# Exploring a nanobody interface with a DUF4286 family protein

The target is a DUF4286 family protein from Actinomycetes, possibly a single domain of it.

Target sequence: MVDMFTYTVIADFADDQAREDYLTWMRDGHTAKVIELGAAVSGQVARLDDGRVESRYIFPDRATFTAYESGPAIELRAEGARFTVAGKVTLTRHTGEIVFDG

Starting nanobody, numbered sequentially along the chain like the target: EVQLVESGGGLVQPGGSLRLSCAASGRTDSIIIEAWFRQAPGQEREFVAGILLKSGSTLYADSVRGRFTNSRDNSKNTLYLQMNSLRAEDTAVYYCAALAPRPTGGGYTEFSVAYWGQGTLVTVSS

Computed backbone of the complex, before any changes:
């Protein structure tokens, strides 16, 4: 995965129900849409020990991620807006180049 | 810039209906979601309903689902909120909002309210 590009979303929640609703939405199609429409190599969703949810995607390069961000991501994020606009879910996003494998 | 002007607020009995309008003008081409928020005295402003402009898909807060209907007339550039089965707890100032992409320092796009209307008061009293 060296020279690939990582995209990570950390979700924090107002309550347990918001987390379960978000996970259901992710499982029922959103994660798959990111991979398919974004041409990502892979994606994982993890429940962190502190109760947050981490979604981590690997893209072939920055250009592939940039195309996703400026195109399909807009509609996909709008479809999830009920979580963030209503204040039940707070998202933090991180991007970067993968510089080595351990 | 975008201007949003709400209208249609007023006094209504519990169980009654009211329709709010929000006329949008200006440079609206960057707007992705149009939405209604409301704020009761002493409360934070809360999301009520929204519409994705590209797909026409609607979003609702759980507290209003099944009672409120969000719609849009694209020829008039006007957003509507049909409020049915009104309850005392629906009493609030209702705000029209336009959400646009907001670039971040992390190389990705967020959505946030870029423009607010001035609000229209809805009072539901017996």
């Amino acid at each position: 995965m060296v020279d690939m590009f990582t995209y990570t979303v950390i979700a924090d929640f107002a309550d347990d129900q918001a987390r379960e609703d978000y996970l259901t939405w992710m499982r029922d199609g959103h994660t798959a849409k990111v991979i398919e429409l974004g041409a990502a190599v892979s994606g994982q969703v993890a429940r962190l020990d502190d109760g947050r949810v981490e979604s981590r995607y690997i893209f072939p390069d920055r250009a592939t991620f940039t195309a996703y961000e400026s195109g399909p991501a807009i509609e996909l994020r709008a479809e999830g807006a009920r979580f963030t606009v209503a204040g039940k879910v707070t998202l933090t996003r991180h991007t970067g180049e993968i510089v080595f494998d351990g | 810039e975008v201007q949003l002007v709400e209208s249609g607020g007023g006094l209504v009995q519990p169980g009654g209906s009211l329709r709010l309008s929000c006329a949008a003008s200006g440079r609206t081409d960057s707007i992705i979601i149009e939405a209604w928020f409301r704020q009761a005295p002493g409360q934070e402003r809360e999301f009520v309903a929204g519409i994705l402009l590209k797909s026409g898909s609607t979003l609702y807060a759980d507290s209003v689902r099944g009672r409120f209907t969000n719609s849009r007339d694209n020829s008039k550039n006007t957003l509507y909120l049909q409020m049915n089965s009104l309850r005392a707890e629906d009493t609030a100032v209702y705000y029209c909002a336009a959400l646009a992409p907001r670039p971040t320092g992390g190389g990705y796009t967020e959505f946030s309210v870029a423009y607010w209307g001035q609000g229209t008061l809805v009072t539901v009293s017996s």

All structures and outcomes described here are computed predictions, and none comes from an experiment.

## Trial 1: Phe111 to Ile

The binder's Phe111, in CDR3, rests against the target's helical residues Ile74, Arg77 and Ala78. With Ile in its place, the variant is predicted to be the stronger binder and becomes the baseline.

Ile111 keeps the contacts with Arg77 and Ala78. Elsewhere, binder Lys54 and Asp62 form salt bridges with target Glu75 and Lys88, respectively, while binder Phe37 leaves target Val85. A compact hydrophobic side chain may let the nanobody settle better against the helix.

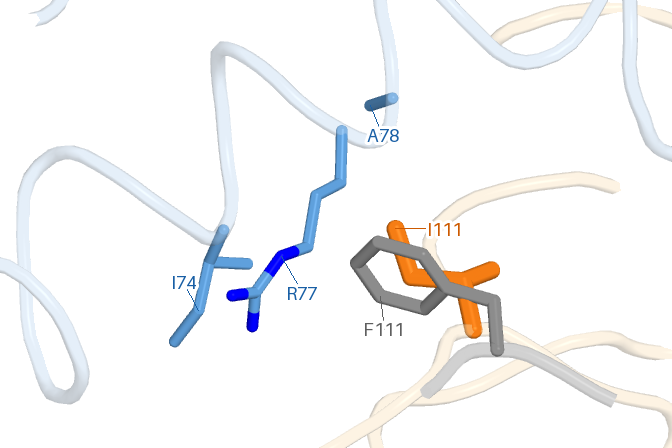
Phe111 to Ile beside target Ile74, Arg77 and Ala78, with the old side chain gray, the new one orange and target residues blue. Throughout, dashed lines are the polar contacts of just the one model drawn; the text goes by what most predictions agree on, which may be fewer bonds.

## Trial 2: Leu59 to Ser

Leu59, in the binder's CDR2, lies against target Ala81 and Arg82. One would expect the Ser variant to bind more weakly than the baseline, which stays.

Ser59 only grazes Arg82. It is probably too short and polar to cover the alanine and the arginine's hydrocarbon stem as leucine does.

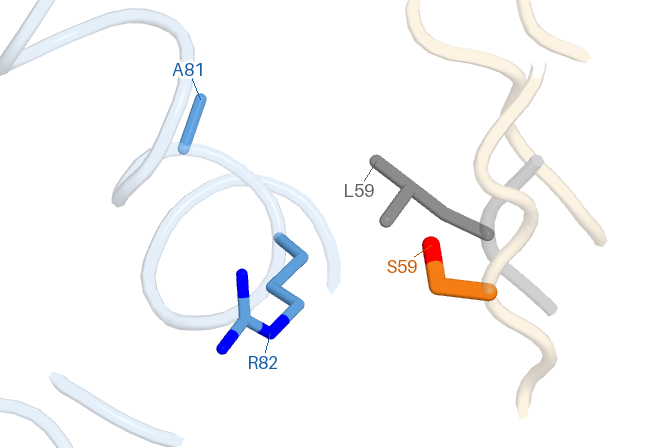
Leu59 to Ser, with target Ala81 and Arg82.

## Trial 3: Lys54 to Asn and Glu110 to Trp

Both binder residues form salt bridges: Lys54 in CDR2 with target Glu75, and Glu110 in CDR3 with target Arg93. After these substitutions, the modelled interface is far less stable, and the baseline stands.

No reliable binding arrangement emerges. Losing the charge pairs could be responsible, as could tryptophan's bulk.

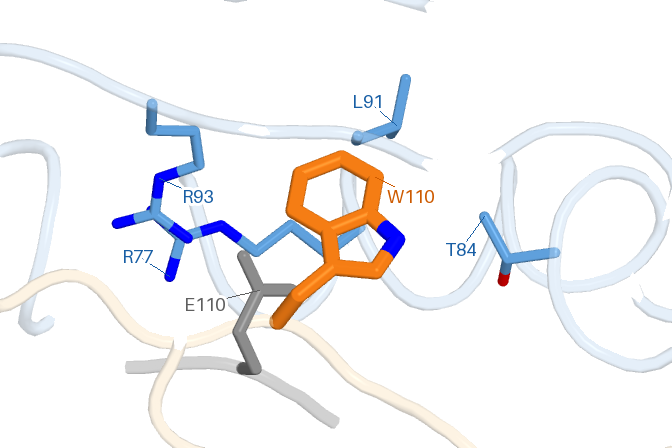
Glu110 to Trp, with target Arg77, Thr84, Leu91 and Arg93.

## Trial 4: Tyr108 to His and Thr109 to Ile

In the binder's CDR3, Tyr108 leans on target Arg93. Thr109 makes backbone hydrogen bonds to target Glu69 and Arg77, and also bonds to Glu69 through its side chain. The pair of substitutions seems to leave predicted affinity intact and is not kept.

Ile109 retains only the backbone bond to Arg77, but His108 bonds to Glu69 while still touching Arg93. Binder Leu52 also gains contact with target Glu79. These gains may offset the losses.

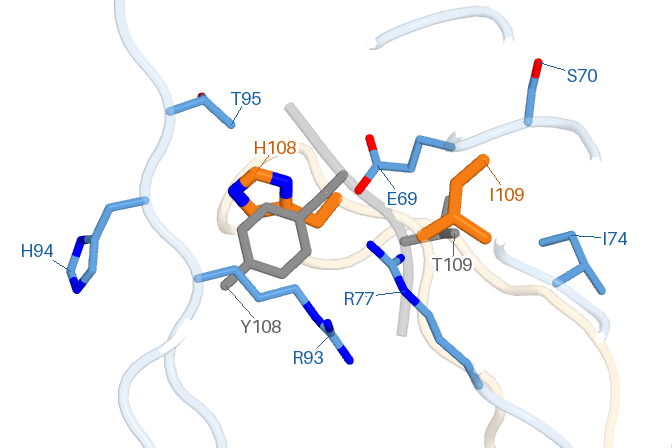
Tyr108 to His and Thr109 to Ile, with target Glu69, Ser70, Ile74, Arg77, Arg93, His94 and Thr95.

## Trial 5: Leu52 to Lys and Glu110 to Asp

The binder's Leu52, in CDR2, brushes target Ala78 and Glu79, while Glu110 pairs with target Arg93. The variant behaves in the model as a severely compromised binder and is dropped.

Its placement on the target is too uncertain to read contacts from. Aspartate keeps the charge but may lack the reach, and lysine may be costly to bury near Ala78.

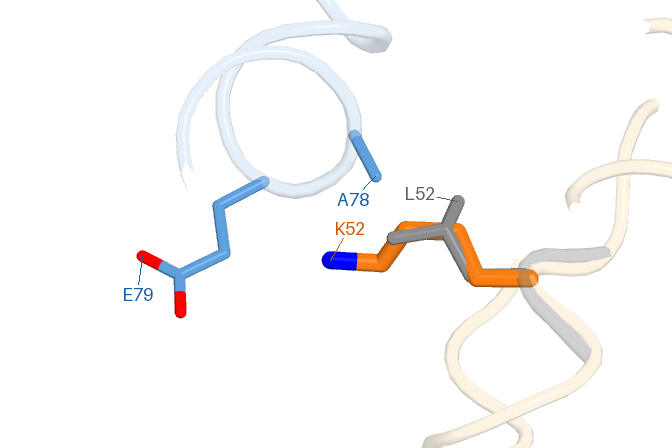
Leu52 to Lys, overlaid on the earlier design's pose, with target Ala78 and Glu79.

## Trial 6: Lys54 to His and Leu59 to Ser

Within the binder's CDR2, Lys54 forms a salt bridge with target Glu75, and Leu59 covers target Ala81 and Arg82. This variant is predicted to be much the weaker binder, so the baseline holds.

The model finds no dependable pose. Ser59 alone cost less in trial 2, suggesting that a mostly uncharged histidine at 54 adds to the damage.

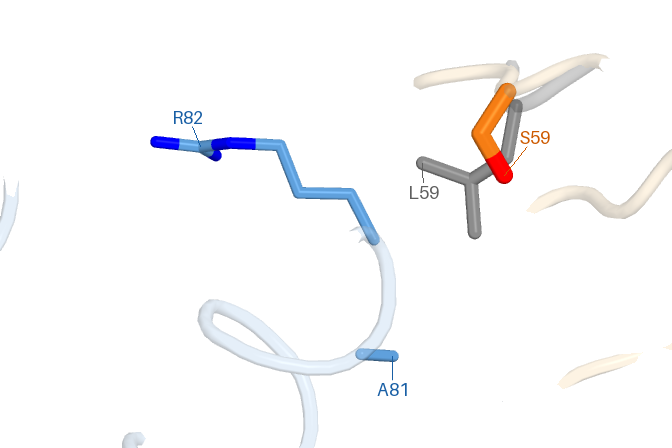
Leu59 to Ser, overlaid on the earlier design's pose, with target Ala81 and Arg82.

## Trial 7: Tyr108 to Arg

The binder's Tyr108 rests on Arg93, in a target strand. One would expect the Arg variant to bind less tightly than the baseline, and it is set aside.

Arg108 still touches Arg93 and hydrogen-bonds to its backbone, but binder Thr109 loses its backbone bond to target Glu69. That loss, or placing one positive charge beside another, may outweigh the new bond.

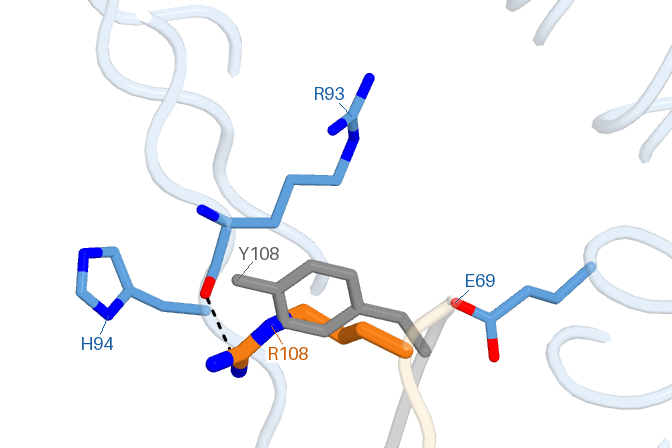
Tyr108 to Arg, with target Glu69, Arg93 and His94.

## Trial 8: Tyr108 to Leu and Thr109 to Phe

Binder Tyr108 contacts target Arg93, and Thr109 hydrogen-bonds to target Glu69 and Arg77. With both replaced, the modelled interface is more stable, making this the new baseline.

The pose shifts. Leu108 nestles against target Phe65, Arg93 and Thr95, while Phe109 spreads over Glu69, Ala73, Ile74 and Arg77, keeping the backbone bond to Arg77. Binder Ser55 gains a hydrogen bond to target Glu75 as Lys54 loses its salt bridge there. In the framework, Phe37 regains target Val85, and Phe47 moves from Val85 and Ala86 to Arg82. Broader nonpolar burial by the pair likely repays the lost polar bonds.

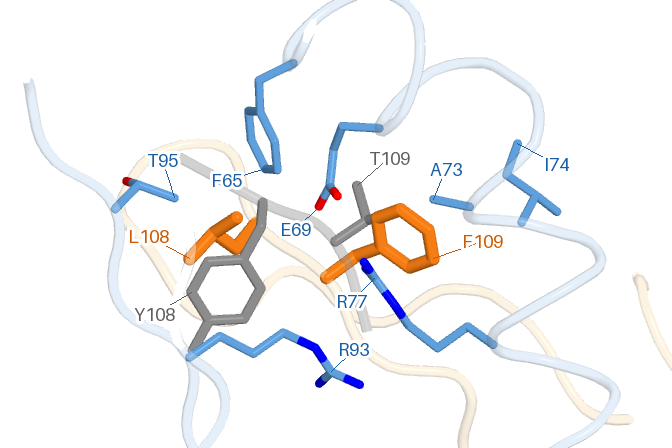
Tyr108 to Leu and Thr109 to Phe, with target Phe65, Glu69, Ala73, Ile74, Arg77, Arg93 and Thr95.

## Trial 9: Leu59 to His and Phe109 to Met

Binder Leu59 now touches target Glu79, and Phe109 covers target Glu69, Ala73, Ile74 and Arg77. These substitutions seem to diminish predicted affinity sharply and are discarded.

His59 contacts target Arg82 instead. Met109 makes backbone bonds to Glu69 and Arg77 without reproducing the ring's packing, and binder Ser55 loses its bond to target Glu75. The uncovered helix surface is a plausible cause, though His59 may contribute.

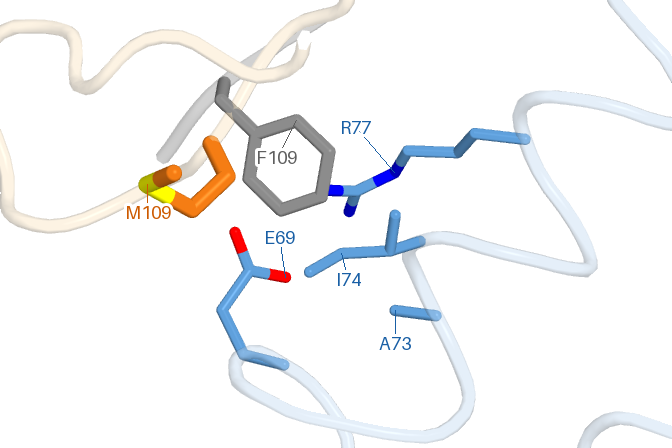
Phe109 to Met, with target Glu69, Ala73, Ile74 and Arg77.

## Trial 10: Phe109 to Met and Ile111 to Trp

The binder's Phe109 lies across target Glu69, Ala73, Ile74 and Arg77, with Ile111 alongside on Arg77 and Ala81. The variant is modelled as a greatly impaired binder, leaving the baseline in place.

No trustworthy complex is obtained. Tryptophan may crowd the helix, but Met109 also featured in trial 9, so the blame cannot be assigned.

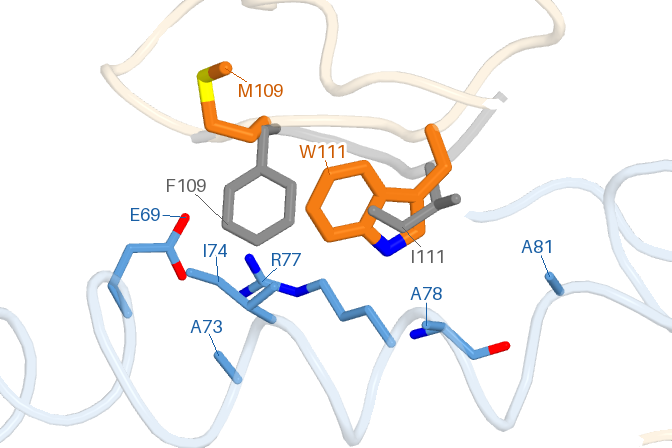
Phe109 to Met and Ile111 to Trp, with target Glu69, Ala73, Ile74, Arg77, Ala78 and Ala81.

## Trial 11: Leu108 to Phe and Ser112 to Glu

In the binder's CDR3, Leu108 contacts target Phe65, Arg93 and Thr95, while Ser112 skims target Val85. The variant is predicted to be neither stronger nor weaker, and the baseline is retained.

Phe108 trades Phe65 for target Tyr7 and His94, keeping Arg93 and Thr95. Glu112 makes no lasting contact. This site apparently accommodates either large hydrophobic side chain.

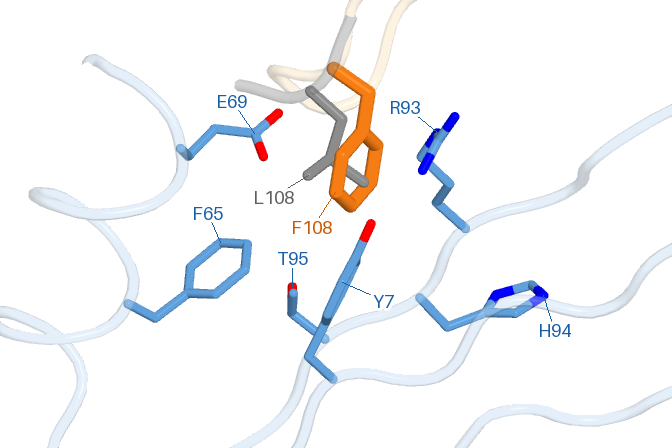
Leu108 to Phe, with target Tyr7, Phe65, Glu69, Arg93, His94 and Thr95.

## Trial 12: Ile33 to Leu and Gly106 to Ser

Ile33, in the binder's CDR1, sits on target Ala78, whereas Gly106 in CDR3 has no consistent target contact. One would expect this variant to bind far more tightly, and it becomes the baseline.

Leu33 still touches Ala78, and Ser106 remains without a stable partner, so their own contacts do not explain the gain. Elsewhere, binder Ser55 adds a backbone bond to target Glu75, Ile111 reaches target Ala78, and Trp116 meets target Val85. Either substitution might subtly reshape or steady the loops.

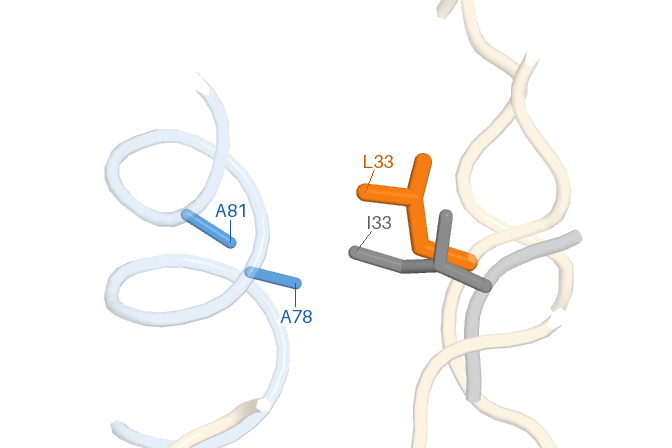
Ile33 to Leu, with target Ala78 and Ala81.

## Trial 13: Ile32 to Tyr and Leu108 to Asp

The binder's Ile32, in CDR1, touches target Ile74, and Leu108 sits among target Phe65, Arg93 and Thr95. The resulting interface is predicted to be much less stable, and neither substitution is kept.

Tyr32 still touches Ile74. Asp108 forms salt bridges with target Arg77 and Arg93, and binder Glu110 also pairs with Arg93. However, Asp108 lies near the like charge of target Glu69, and binder Phe109 loses target Ala73 and Ile74. The salt bridges apparently cannot make up for repulsion and lost packing.

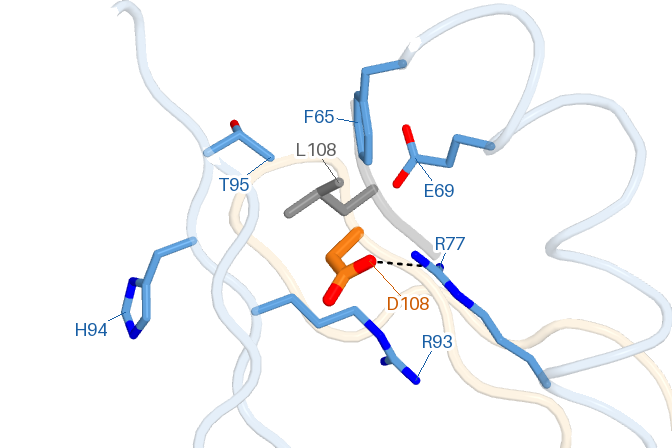
Leu108 to Asp, with target Phe65, Glu69, Arg77, Arg93, His94 and Thr95.

## Trial 14: Leu52 to Val and Leu108 to Val

Binder Leu52 rests on target Glu75, and Leu108 on target Phe65, Arg93 and Thr95. Shortening both seems to reduce predicted affinity greatly, so the baseline stays.

Val52 touches target Glu75 and Ala78, while Val108 exchanges Thr95 for Glu69. Binder Tyr60 and Phe109 gain backbone bonds to target Arg82 and Glu69, respectively. Yet binder Ser55 loses its backbone bond to Glu75, and Val113 and Trp116 leave target Val85. The shorter side chains may seat the nanobody less favorably.

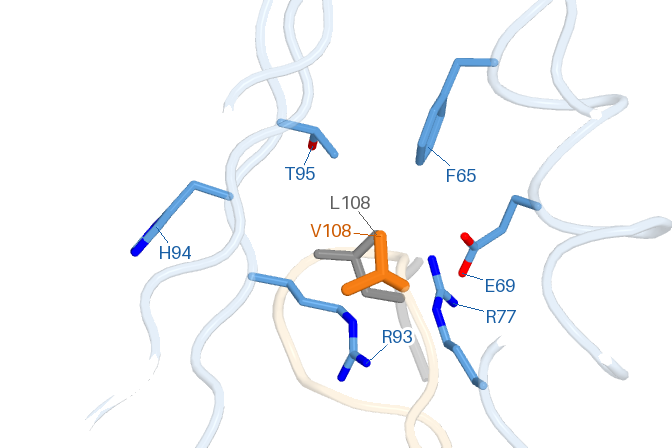
Leu108 to Val, with target Phe65, Glu69, Arg77, Arg93, His94 and Thr95.

## Trial 15: Leu108 to Ser and Phe109 to Leu

Together, binder Leu108 and Phe109 span target Phe65, Glu69, Ala73, Ile74, Arg77, Arg93 and Thr95. The variant behaves in the model as a far poorer binder and is not carried forward.

Ser108 makes only glancing contacts, and Leu109 keeps just Ile74 and the backbone bond to Arg77. Binder Ile32 gains target Ala78 and Glu110 pairs with target Arg93, but binder Asp62 approaches the similarly charged target Asp21. Reduced nonpolar coverage probably dominates.

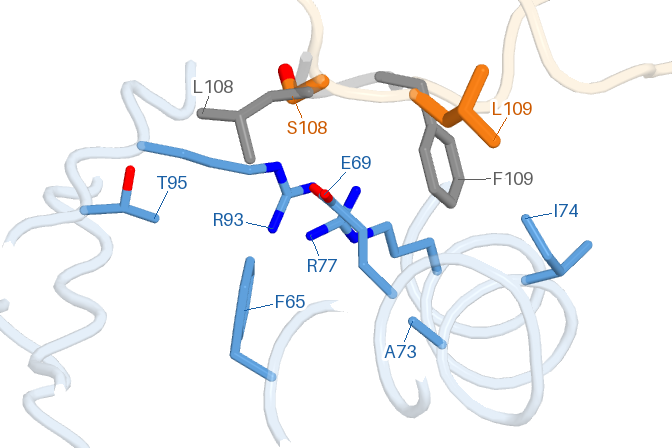
Leu108 to Ser and Phe109 to Leu, with target Phe65, Glu69, Ala73, Ile74, Arg77, Arg93 and Thr95.

## Trial 16: Leu59 to Tyr and Phe109 to Asp

Binder Leu59 contacts target Glu79, and Phe109 covers target Glu69, Ala73, Ile74 and Arg77. The variant is predicted to be the weaker binder by a wide margin, and the baseline remains.

Tyr59 keeps Glu79, but Asp109 only brushes target Glu69, Arg77 and Arg93. Binder Glu110 pairs with Arg93, while Ser55 loses its bonds to target Glu75. A small, charged side chain is probably a poor substitute for the ring over Ala73 and Ile74.

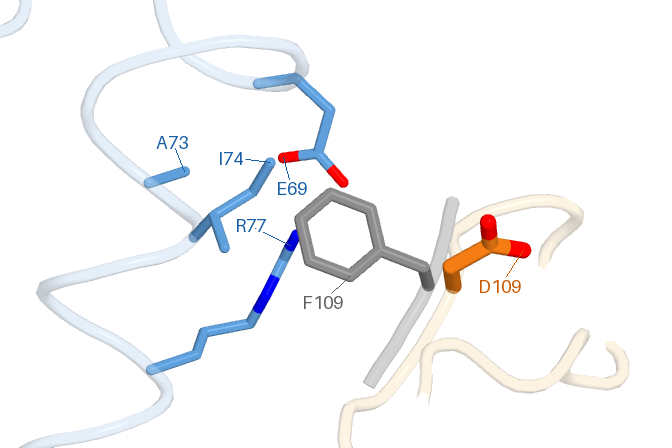
Phe109 to Asp, with target Glu69, Ala73, Ile74 and Arg77.

## Trial 17: Ile32 to Val and Leu99 to Phe

Binder Ile32 touches target Ile74, while Leu99 in CDR3 scarcely reaches target Ala81 and Val85. One would expect this variant to bind more tightly, and it becomes the baseline.

Val32 preserves the Ile74 contact, and Phe99 presses against target Ala81, Arg82 and Val85. Binder Val113 leaves Val85, while framework Glu44 meets target Lys88. The larger ring plausibly fills a gap, although neither substitution is tried alone.

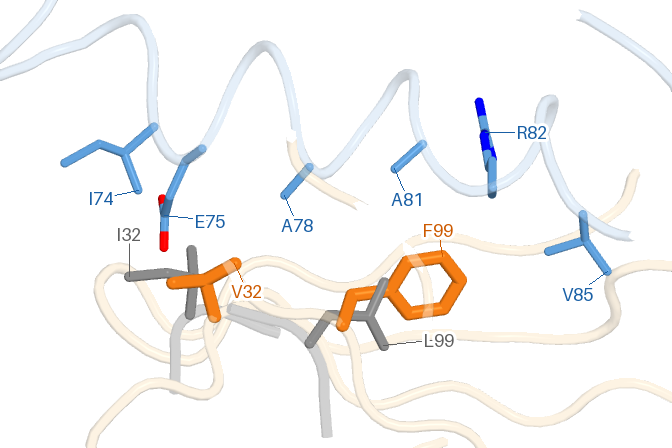
Ile32 to Val and Leu99 to Phe, with target Ile74, Glu75, Ala78, Ala81, Arg82 and Val85.

## Trial 18: Leu53 to Ala and Ile111 to Lys

The binder's Leu53, in CDR2, grazes target Glu75, and Ile111 lies on target Arg77, Ala78 and Ala81. After these substitutions, the modelled interface is far less stable, and the baseline is unchanged.

No convincing pose is found. Lysine would put a positive charge beside Arg77 and over the alanines, a likely penalty, though Ala53 may also matter.

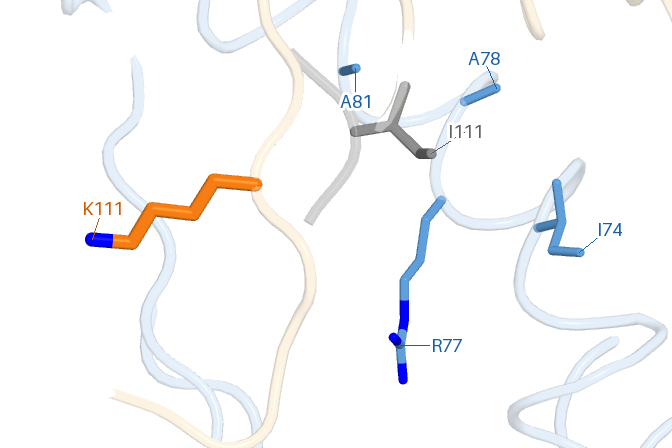
Ile111 to Lys, overlaid on the earlier design's pose, with target Ile74, Arg77, Ala78 and Ala81.

## The resulting design

The best design comes from trial 17 and carries Val32, Leu33, Phe99, Ser106, Leu108, Phe109 and Ile111. It is predicted to bind far better than the starting nanobody, with a confidently modelled interface.

Final sequence: EVQLVESGGGLVQPGGSLRLSCAASGRTDSIVLEAWFRQAPGQEREFVAGILLKSGSTLYADSVRGRFTNSRDNSKNTLYLQMNSLRAEDTAVYYCAAFAPRPTGSGLFEISVAYWGQGTLVTVSS

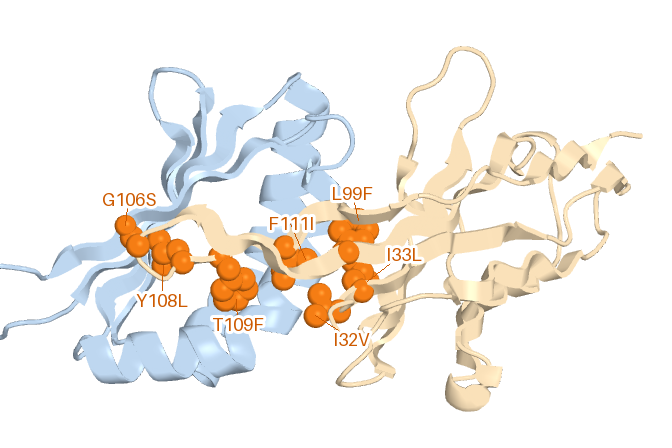
The whole final complex, with the target pale blue, the binder pale orange and side chains that differ from the start as orange spheres.

## What this target wants from a binder

The predictions favor well-fitted hydrophobic side chains along the target's helical face, though paired substitutions leave many individual contributions uncertain. CDR3 carries much of the interface. Binder position 108 suits Leu or Phe against target Arg93 and Thr95. Position 109 suits Phe over target Ala73 and Ile74, with a backbone bond to Arg77. Position 111 favors compact Ile over target Ala78 and Ala81, and 99 suits Phe beside target Ala81, Arg82 and Val85.

Around this core, the favored design places Val32 on target Ile74 and Leu33 on target Ala78, the latter introduced together with Ser106. It retains Leu52 and Leu59 against the helix, with Lys54 and Ser55 hydrogen-bonding to target Glu75. In the framework, Phe37, Phe47 and Trp116 cover target Arg82 and Val85 between them, while Glu44 and the Arg45 backbone engage target Lys88.

The predictions disfavor Ser at binder position 59 and Arg at 108. Variants with small side chains at 108, replacements for Phe109, or Trp or Lys at 111 also fare poorly, as do those altering Leu52, Lys54 or Glu110. Above all, the models argue against giving up nonpolar packing for salt bridges, even on a surface this rich in charged residues.